The surface covered by the binder belongs to a Peptidase S24/S26A/S26B/S26C domain-containing protein from a Gammaproteobacteria bacterium, and it has two characters. One part is greasy, formed by strands rich in leucine, isoleucine, alanine and valine. The other is basic, with arginine and lysine side chains carried by a helix and the loop beside it. The binder is a nanobody of 116 residues. No binding was measured at any stage: the structures and the effects described here all come from a structure prediction model. Residues are numbered sequentially along each chain.

The target sequence is: MSDTDIKAQIEAELAQGSCAASELIALQVIGDSMEPEFKHGAIVVIDQDAVIRDRVYVLVMIEGGLALRQLLIEDERYIIQPLNDAYMHERQEVPQSALKGVIVQQTPPKGRRKDRIIYTYES

The starting nanobody sequence is: QVQLVESGGGLVQPGGRLRLSCAASGFTFPIEEMQWYRQSPGTERELVAAIEIESGATDYGDSVKGRFTISRDNAKTTVYLEMNSLKPEDTATYYCSADVGYIQYWGRGTQVTVSS

Co-folded model of the target and the binder:
């Protein structure tokens, strides 16, 4: 049930038809690599067509599968990093094609709709 | 294509009234809740009003309670915000939003300006 929780939720959201019309998908956060910002069990919403900019939170394909990371853009290079200091050794460069979308919303674990955080990334 | 289209914004004098509309289209699954948010430059978006589409249950931000009313049409595809006793501090871009499952969809917003 563990790894399948994310897959089942992704498949359910895609089955709702949202992928064809909305370009948004919902995922459950597994693990603590993005704490304190994203806790295990949070629900994130990914905009697959969002503009890629410095310091946004991204869904990214790495060795081992899909992960959530912060993106840093340095001299036209794409660097991804966990937010949890315990995982800073996982900081790495990736090709742009590894970036699968930008996190635009989260609902914290056991959170209600009113507890959502909306990421506009406006400075 | 999923769309939320706001309308009814404009310029109005203090004490005036406006009615905003938000039409939802392109949703393949039932919308569970719709909301109005507002945002002034340099501030965070704040909840103005919400309505649960099936039950009709409503909720309001403290600063608008008693002055604003959210409602929905019989087809449950359009929500309205009746804005009475408008004040300069109500000046903002007003956004419509809609929940389907875990995803909140957003409209592009309509400007409301309350100024003498």
């Amino acid at each position: 049930m563990s790894d399948t929780d994310i897959k089942a939720q992704i498949e359910a959201e895609l089955a709702q038809g949202s992928c064809a019309a909305s370009e948004l998908i919902a995922l459950q956060v597994i693990g603590d690599s993005m704490e304190p910002e994203f806790k295990h069990g949070a629900i994130v919403v990914i905009d697959q067509d969002a503009v890629i900019r410095d310091r946004v939170y991204v869904l990214v394909m790495i060795e081992g599968g899909l992960a959530l990371r912060q993106l840093l853009i340095e001299d036209e290079r794409y660097i991804i990093q966990p937010l949890n200091d315990a995982y800073m050794h996982e900081r790495q460069e990736v090709p742009q094609s590894a970036l699968k979308g930008v996190i635009v919303q989260q609902t914290p674990p056991k959170g209600r709709r009113k507890d959502r955080i909306i990421y506009t990334y406006e400075s | 294509q999923v769309q939320l289209v706001e309308s009814g914004g404009g310029l109005v004098q203090p004490g005036g009234r406006l009615r905003l509309s938000c039409a939802a289209s392109g949703f393949t699954f039932p919308i569970e809740e719709m909301q109005w948010y507002r945002q002034s430059p340099g501030t965070e978006r704040e909840l103005v009003a919400a309505i649960e589409i099936e039950s009709g249950a409503t909720d309001y931000g403290d600063s608008v309670k008693g002055r604003f009313t959210i409602s929905r049409d019989n087809a449950k595809t359009t929500v309205y915000l009746e804005m009475n006793s408008l004040k300069p501090e109500d000046t903002a871009t007003y956004y419509c939003s809609a929940d389907v499952g875990y995803i909140q969809y957003w409209g592009r917003g309509t400007q409301v300006t309350v100024s003498s």

In the starting design, the binder's CDR3 does most of the work. Its Asp99 packs against the target's Arg113 and forms salt bridges with Arg113 and Arg116, while Glu32 in CDR1 forms a second salt bridge with Arg113. Further along CDR3, Tyr102 lies against the target's Ile43, Ile103 against Leu24, Ile25 and Val45, and Tyr105 against Leu24. Gln104 makes a backbone hydrogen bond to the target's Gln105, and also packs on and hydrogen-bonds to Arg116. The framework residue Trp106 covers Ile118. This design is the first template.

Asp59→Asn with Tyr105→Asn on the target: probable impairment, so the template stays. Asp59, in CDR2, has no steady contact to lose, whereas Tyr105 gives up its packing on the target's Leu24. The variant's own placement is unresolved. Asparagine is smaller and more polar than tyrosine, which probably suits a leucine poorly, but the pair does not show which mutation matters more.

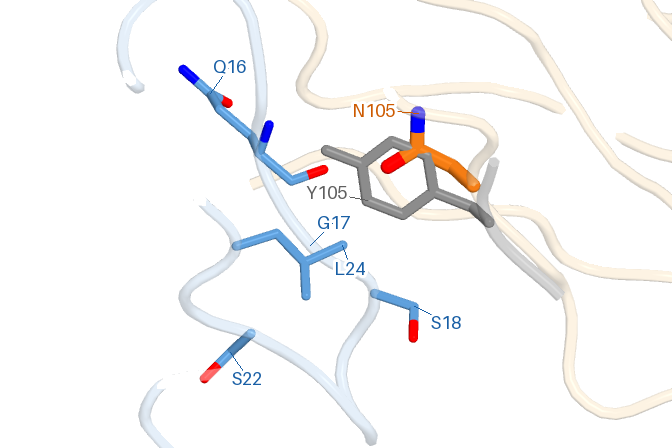
Tyr105→Asn, with the old side chain in gray, the new one in orange and target residues, including Leu24 and Ser22, in blue. Each close-up shows one of several predicted models, with close polar atoms joined by dashes; some don't hold up in repeat predictions, and the text doesn't count them.

By the model's reckoning, the variant with Phe29→Thr and Tyr105→Leu is a weaker binder than the template, which is retained. Phe29, in CDR1, only grazes the target's Ala15, Gln16 and Gly17, while Tyr105 packs on Leu24. Neither replacement settles into a reliable position. Leucine is still greasy, so the loss may reflect the missing aromatic ring, though the change at Phe29 could contribute equally.

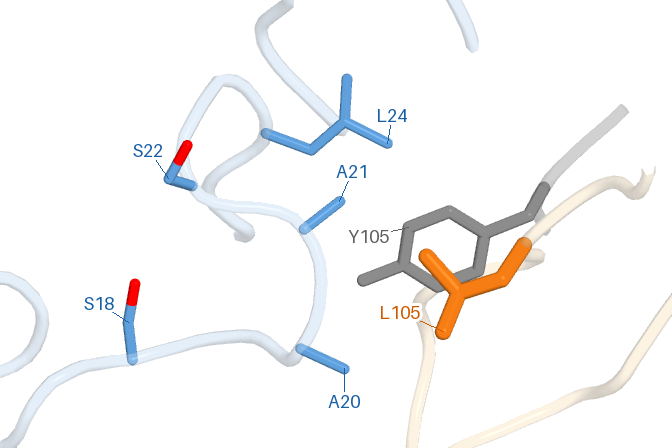
Tyr105→Leu beside the target's Leu24, Ser22 and Ala20.

After Glu32→Tyr and Gln104→Glu, the predicted affinity for the target is lower, and the template is kept. Glu32 pairs with the target's Arg113 through opposite charges, and Gln104 holds both Gln105 and Arg116. The model gives no dependable arrangement for the new side chains. Tyrosine carries no charge to offer Arg113, which probably costs something; the share due to Glu104 remains open.

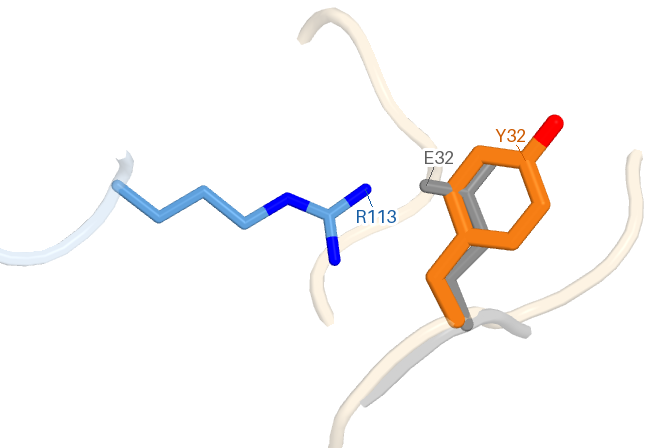
Glu32→Tyr near the target's Arg113, with the variant laid onto the earlier design's pose.

Thr28→Ile with Asp99→Leu on the target: probable impairment, and the template is unchanged. Thr28, in CDR1, has no steady partner, but Asp99 bridges the target's Arg113 and Arg116. Leucine cannot form salt bridges, so the two arginines are probably left without their acidic partner. The contacts of the variant itself cannot be read with confidence.

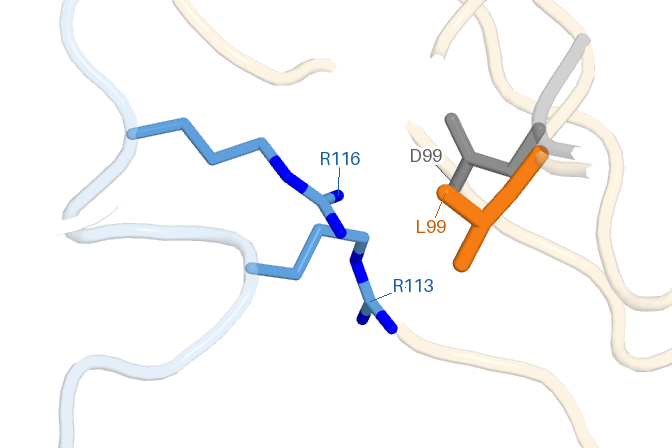
Asp99→Leu facing the target's Arg113 and Arg116.

By the model's reckoning, the Ile103→Phe variant is a weaker binder than the template, which stays in place. This is a single mutation, so the effect belongs to position 103. Isoleucine rests there on the target's Leu24, Ile25 and Val45. Phenylalanine is just as greasy but larger, and may fit this part of the surface less well, although its position is too uncertain to confirm that.

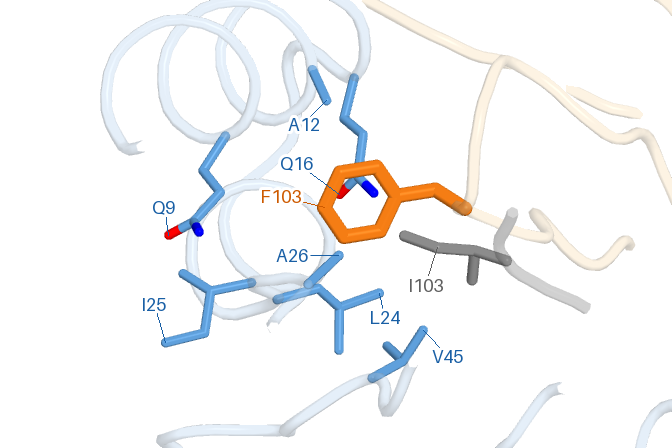
Ile103→Phe among target residues that include Leu24, Ile25 and Val45.

After Asp99→Leu and Gly101→Arg, the predicted affinity for the target is much lower, and the template is not replaced. The first mutation removes the acid that bridges the target's Arg113 and Arg116. The second places a positive charge where glycine merely skims Arg113. Losing a negative charge and adding a positive one beside two arginines is a likely reason for the large drop, though no trustworthy pose shows it directly.

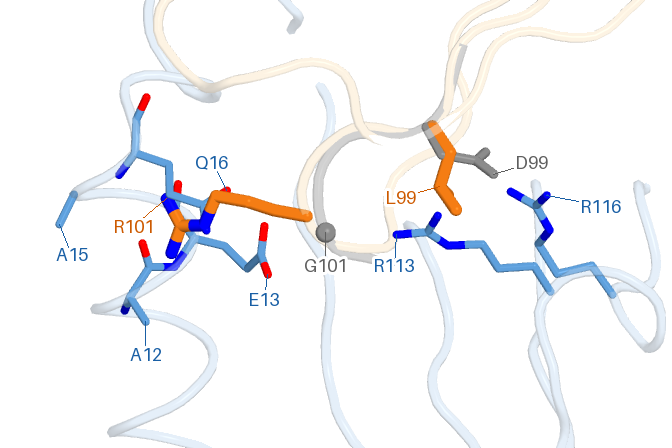
Asp99→Leu and Gly101→Arg near the target's Arg113, Arg116 and Glu13, with the variant laid onto the earlier design's pose.

Tyr102→Gly with Gln104→Thr on the target: probable impairment, and the template carries on. Tyr102 packs on the target's Ile43, and Gln104 packs on and hydrogen-bonds to Arg116 besides its backbone bond to Gln105. Glycine has no side chain to cover Ile43, and threonine is shorter than glutamine, so lost reach is a plausible cause. The model leaves the new contacts undefined, and the two effects cannot be separated.

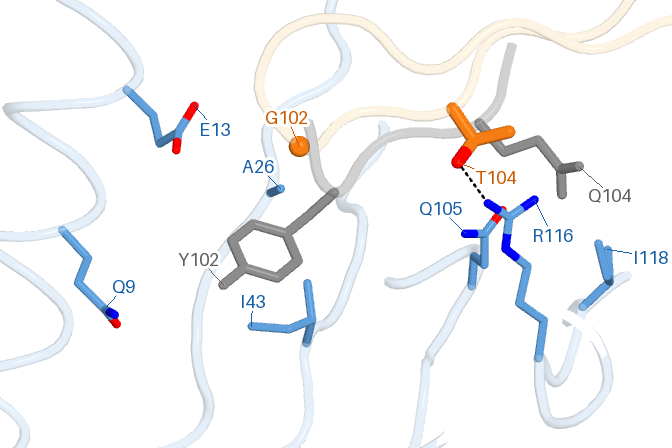
Tyr102→Gly and Gln104→Thr, with the target's Ile43, Gln105 and Arg116 among the residues drawn.

By the model's reckoning, the variant with Asp59→Trp and Ile103→Lys is a much weaker binder than the template, which remains. Asp59 has no steady contact, while Ile103 sits on the target's Leu24, Ile25 and Val45. Lysine brings a positive charge to this greasy patch, a probable mismatch. The part played by Trp59 is unknown, since neither new side chain is placed reliably.

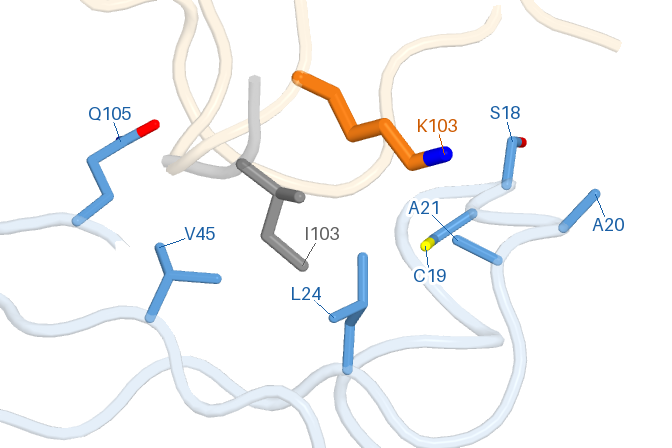
Ile103→Lys near the target's Leu24, Val45 and Gln105.

After Glu33→Trp and Gln104→Met, the predicted affinity for the target is higher, and this variant becomes the template. Glu33, in CDR1, previously grazes the target's Arg113; Trp33 packs on it. Met104 keeps the backbone bond to Gln105 and gives up the hydrogen bond to Arg116, but packs on both residues. The pose shifts, bringing the framework residue Tyr37 onto Ile118, while Glu32 loses its contacts with Arg113 and Asp99 keeps only its salt bridges. The broader packing probably outweighs these losses, with the credit shared between the two mutations for now.

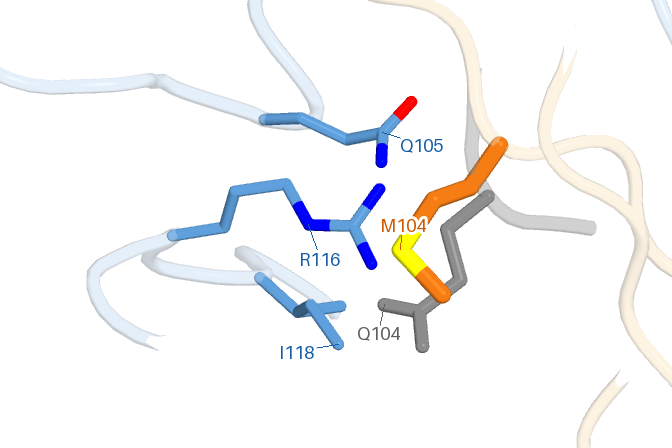
Gln104→Met beside the target's Gln105, Arg116 and Ile118.

Phe29→Ser with Trp33→Tyr on the target: probable wash, and the template is kept. In this template Phe29 packs on the target's Ala12, a contact that serine does not hold. Tyr33, like Trp33, packs on Arg113, in a slightly different overall pose. Both are aromatic, which may be why one can stand in for the other here.

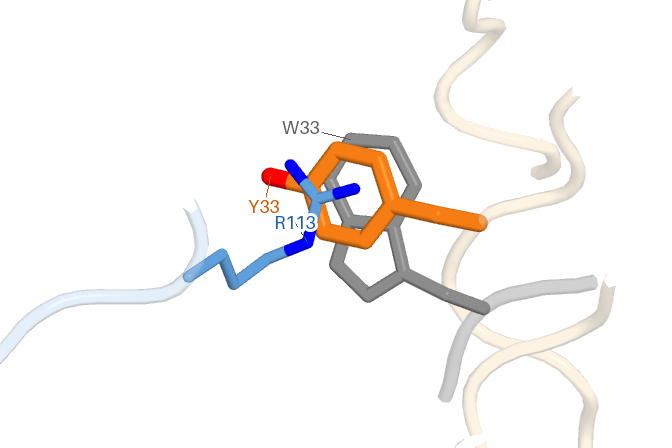
Trp33→Tyr against the target's Arg113.

By the model's reckoning, the variant with Ala50→Tyr and Asp99→Trp is a much weaker binder than the template, which holds its place. Ala50, in CDR2, only brushes the target's Arg113, whereas Asp99 forms salt bridges with Arg113 and Arg116. Tryptophan is large and uncharged, so the loss of those bridges is a likely cause. Tyr50 may add to the harm, but the variant's contacts are not resolved.

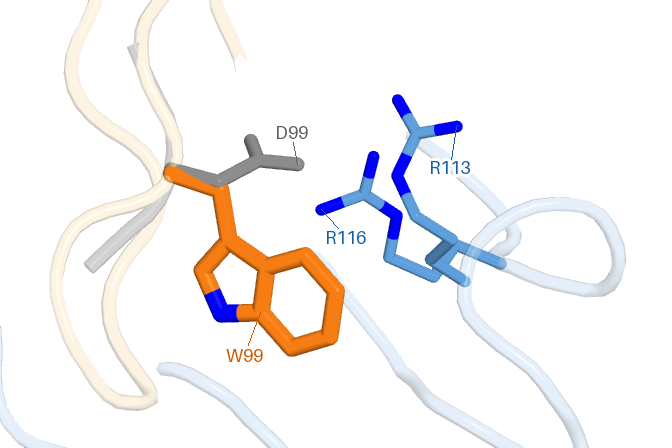
Asp99→Trp near the target's Arg113 and Arg116, with the variant laid onto the earlier design's pose.

After Ile103→Phe and Tyr105→Asn, the predicted affinity for the target is about the same, and the template does not change. Phe103 keeps the contacts isoleucine makes with Leu24, Ile25, Ala26 and Val45, and adds Ile10 and Leu14. Asn105 drops Leu24 and only skims Ser18. The pose moves: the binder's Gln39 and Glu44 gain hydrogen bonds to the target's Thr120, while Met104 loses its backbone bond to Gln105. Gains and losses probably cancel.

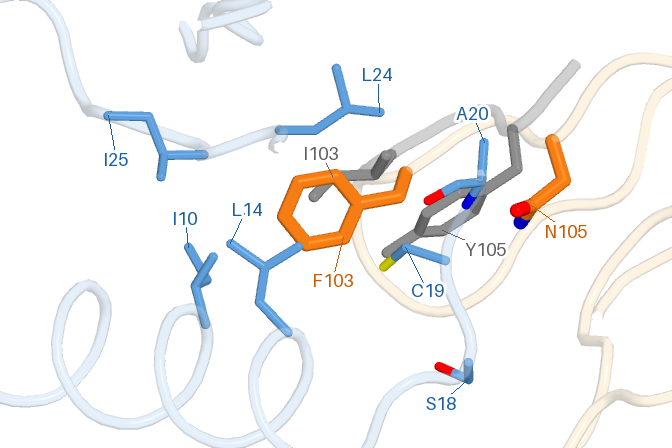
Ile103→Phe and Tyr105→Asn, with the target's Ile10, Leu14 and Leu24 among the residues drawn.

Met104→Gln on the target: probable impairment, and methionine stays in the template. This mutation stands alone and restores the original residue. Gln104 keeps the backbone bond to the target's Gln105 and regains the hydrogen bond to Arg116, yet it no longer packs on Gln105, and Tyr37 leaves Ile118. Methionine's greasy, flexible side chain is probably worth more here than the extra hydrogen bond.

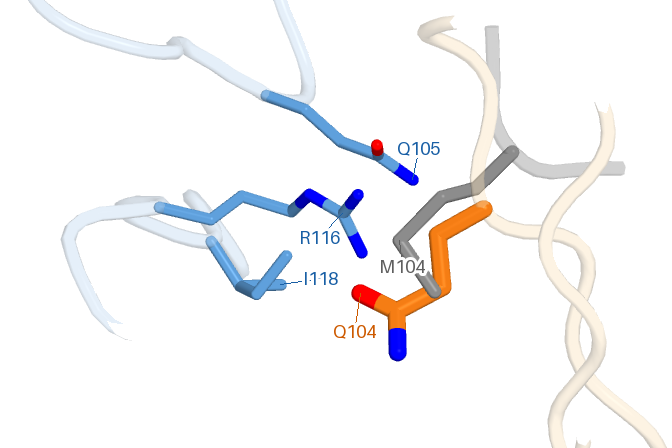
Met104→Gln beside the target's Gln105, Arg116 and Ile118.

By the model's reckoning, the variant with Thr28→Gln and Ala50→Met is a stronger binder than the template, and it takes over that role. Gln28 makes no steady contact, where threonine brushes the target's Gln16. Met50 packs on Arg113, which alanine scarcely reaches. As the pose shifts, Glu32 regains its salt bridge with Arg113, Leu47 packs on Lys114, and Tyr102 forms a backbone hydrogen bond to Gln105, while Ile103 gives up Ile25 and Ala26. The longer side chain at position 50 is a plausible source of the gain, but the pair is not separated.

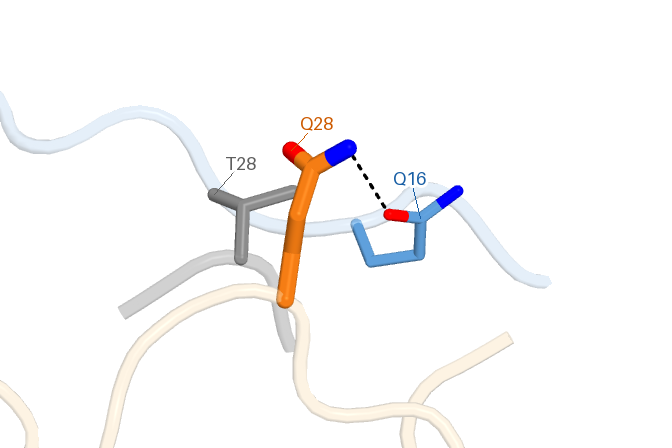
Thr28→Gln near the target's Gln16.

After Val100→Pro and Gly101→Ala, the predicted affinity for the target is much lower, and the template is retained. The contacts do not explain this: Pro100 packs on the target's Glu13, Ala101 lightly touches Glu13 and Arg113, and Ile103 recovers Ile25. Both mutations restrict the backbone of CDR3, which may matter more than the added touches.

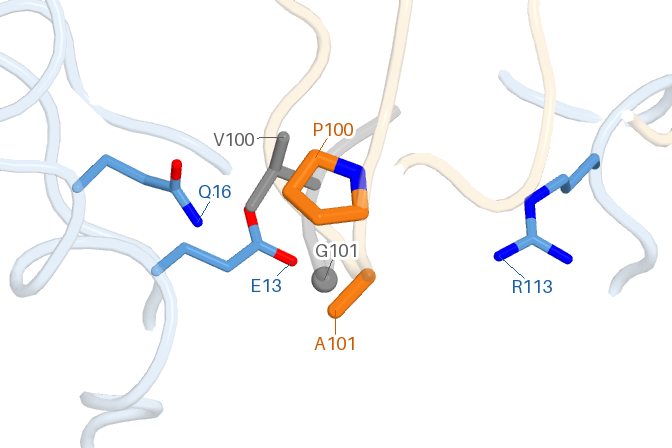
Val100→Pro and Gly101→Ala near the target's Glu13, Gln16 and Arg113.

Tyr105→Arg on the target: probable improvement, and the variant becomes the template. The mutation stands alone, so the gain belongs to position 105. The contacts offer little explanation, since both tyrosine in this template and arginine in its place only skim the target's Leu24. Arginine's polar, charged side chain may simply be better suited to a spot with so little packing.

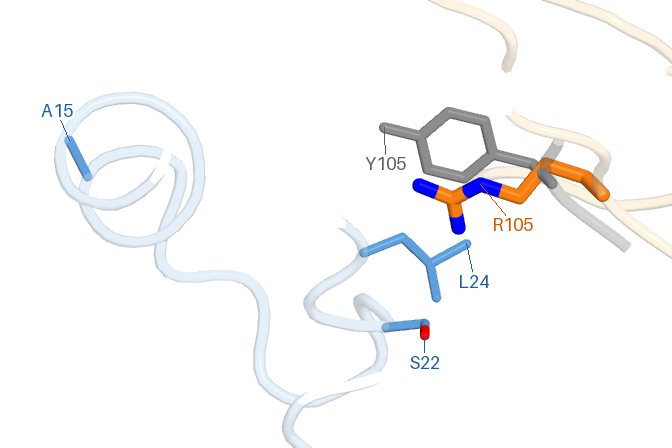
Tyr105→Arg near the target's Leu24, Ser22 and Ala15.

By the model's reckoning, the Gly101→Ala variant is a much weaker binder than the template, which stands. One methyl group is the whole change. Ala101 skims the target's Gln9 and Arg113, and Arg105 gains a hydrogen bond to Ser22, but Asp99 no longer packs on Arg113. Position 101 probably tolerates no added bulk, perhaps because a side chain there disturbs the neighbouring aspartate.

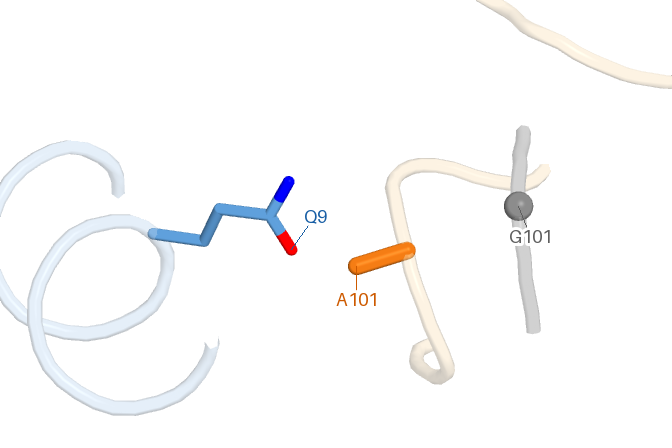
Gly101→Ala near the target's Gln9.

The best design is therefore the template that carries Thr28→Gln, Glu33→Trp, Ala50→Met, Gln104→Met and Tyr105→Arg, and it is predicted to bind far more strongly than the starting nanobody.

The sequence of the best design is: QVQLVESGGGLVQPGGRLRLSCAASGFQFPIEWMQWYRQSPGTERELVAMIEIESGATDYGDSVKGRFTISRDNAKTTVYLEMNSLKPEDTATYYCSADVGYIMRWGRGTQVTVSS

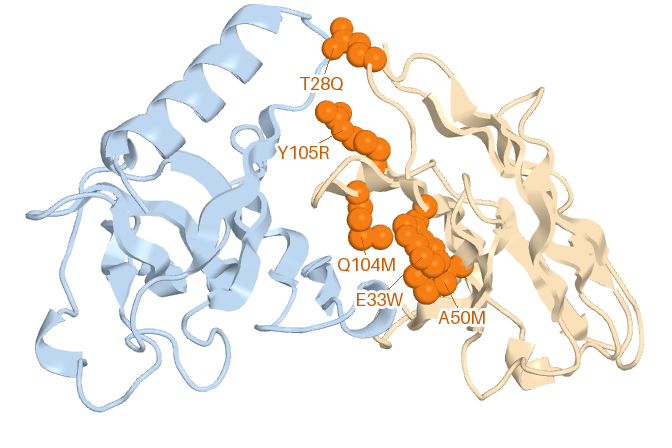
The whole complex, with the target in pale blue, the binder in pale orange and the side chains that differ from the start as orange spheres.

For this target, the predictions favor a binder that meets the basic edge with acids and the strands with compact, greasy side chains. In the best design, Asp99 bridges the target's Arg113 and Arg116, Glu32 pairs with Arg113, and Asp59 pairs with Lys114. Every replacement of Asp99 by leucine or tryptophan is predicted to weaken binding, as are the changes tried at Glu32 and Asp59, but each arrives with a second mutation, so these lessons rest partly on charge.

Around those salt bridges, flat or flexible side chains serve well. Position 33 appears to want an aromatic residue against Arg113, with tryptophan and tyrosine seemingly interchangeable. Met50 packs on Arg113 and Lys114, although its benefit is not isolated from that of Gln28. Position 104 has firmer support: methionine outperforms glutamine when that change is made alone.

On the greasy side, Tyr102 covers Ile43 and Ile103 covers Leu24, Ile25 and Val45. Isoleucine is the safest choice at 103; phenylalanine alone weakens the starting design, though it is tolerated beside Asn105 in a later template, and lysine coincides with a large loss. Arg105 helps for reasons the contacts leave unclear. Above all, Gly101 is best left as glycine, since even alanine alone is predicted to be very costly. The things to avoid are lost acids facing the arginines, charge on the greasy strands, and bulk at position 101.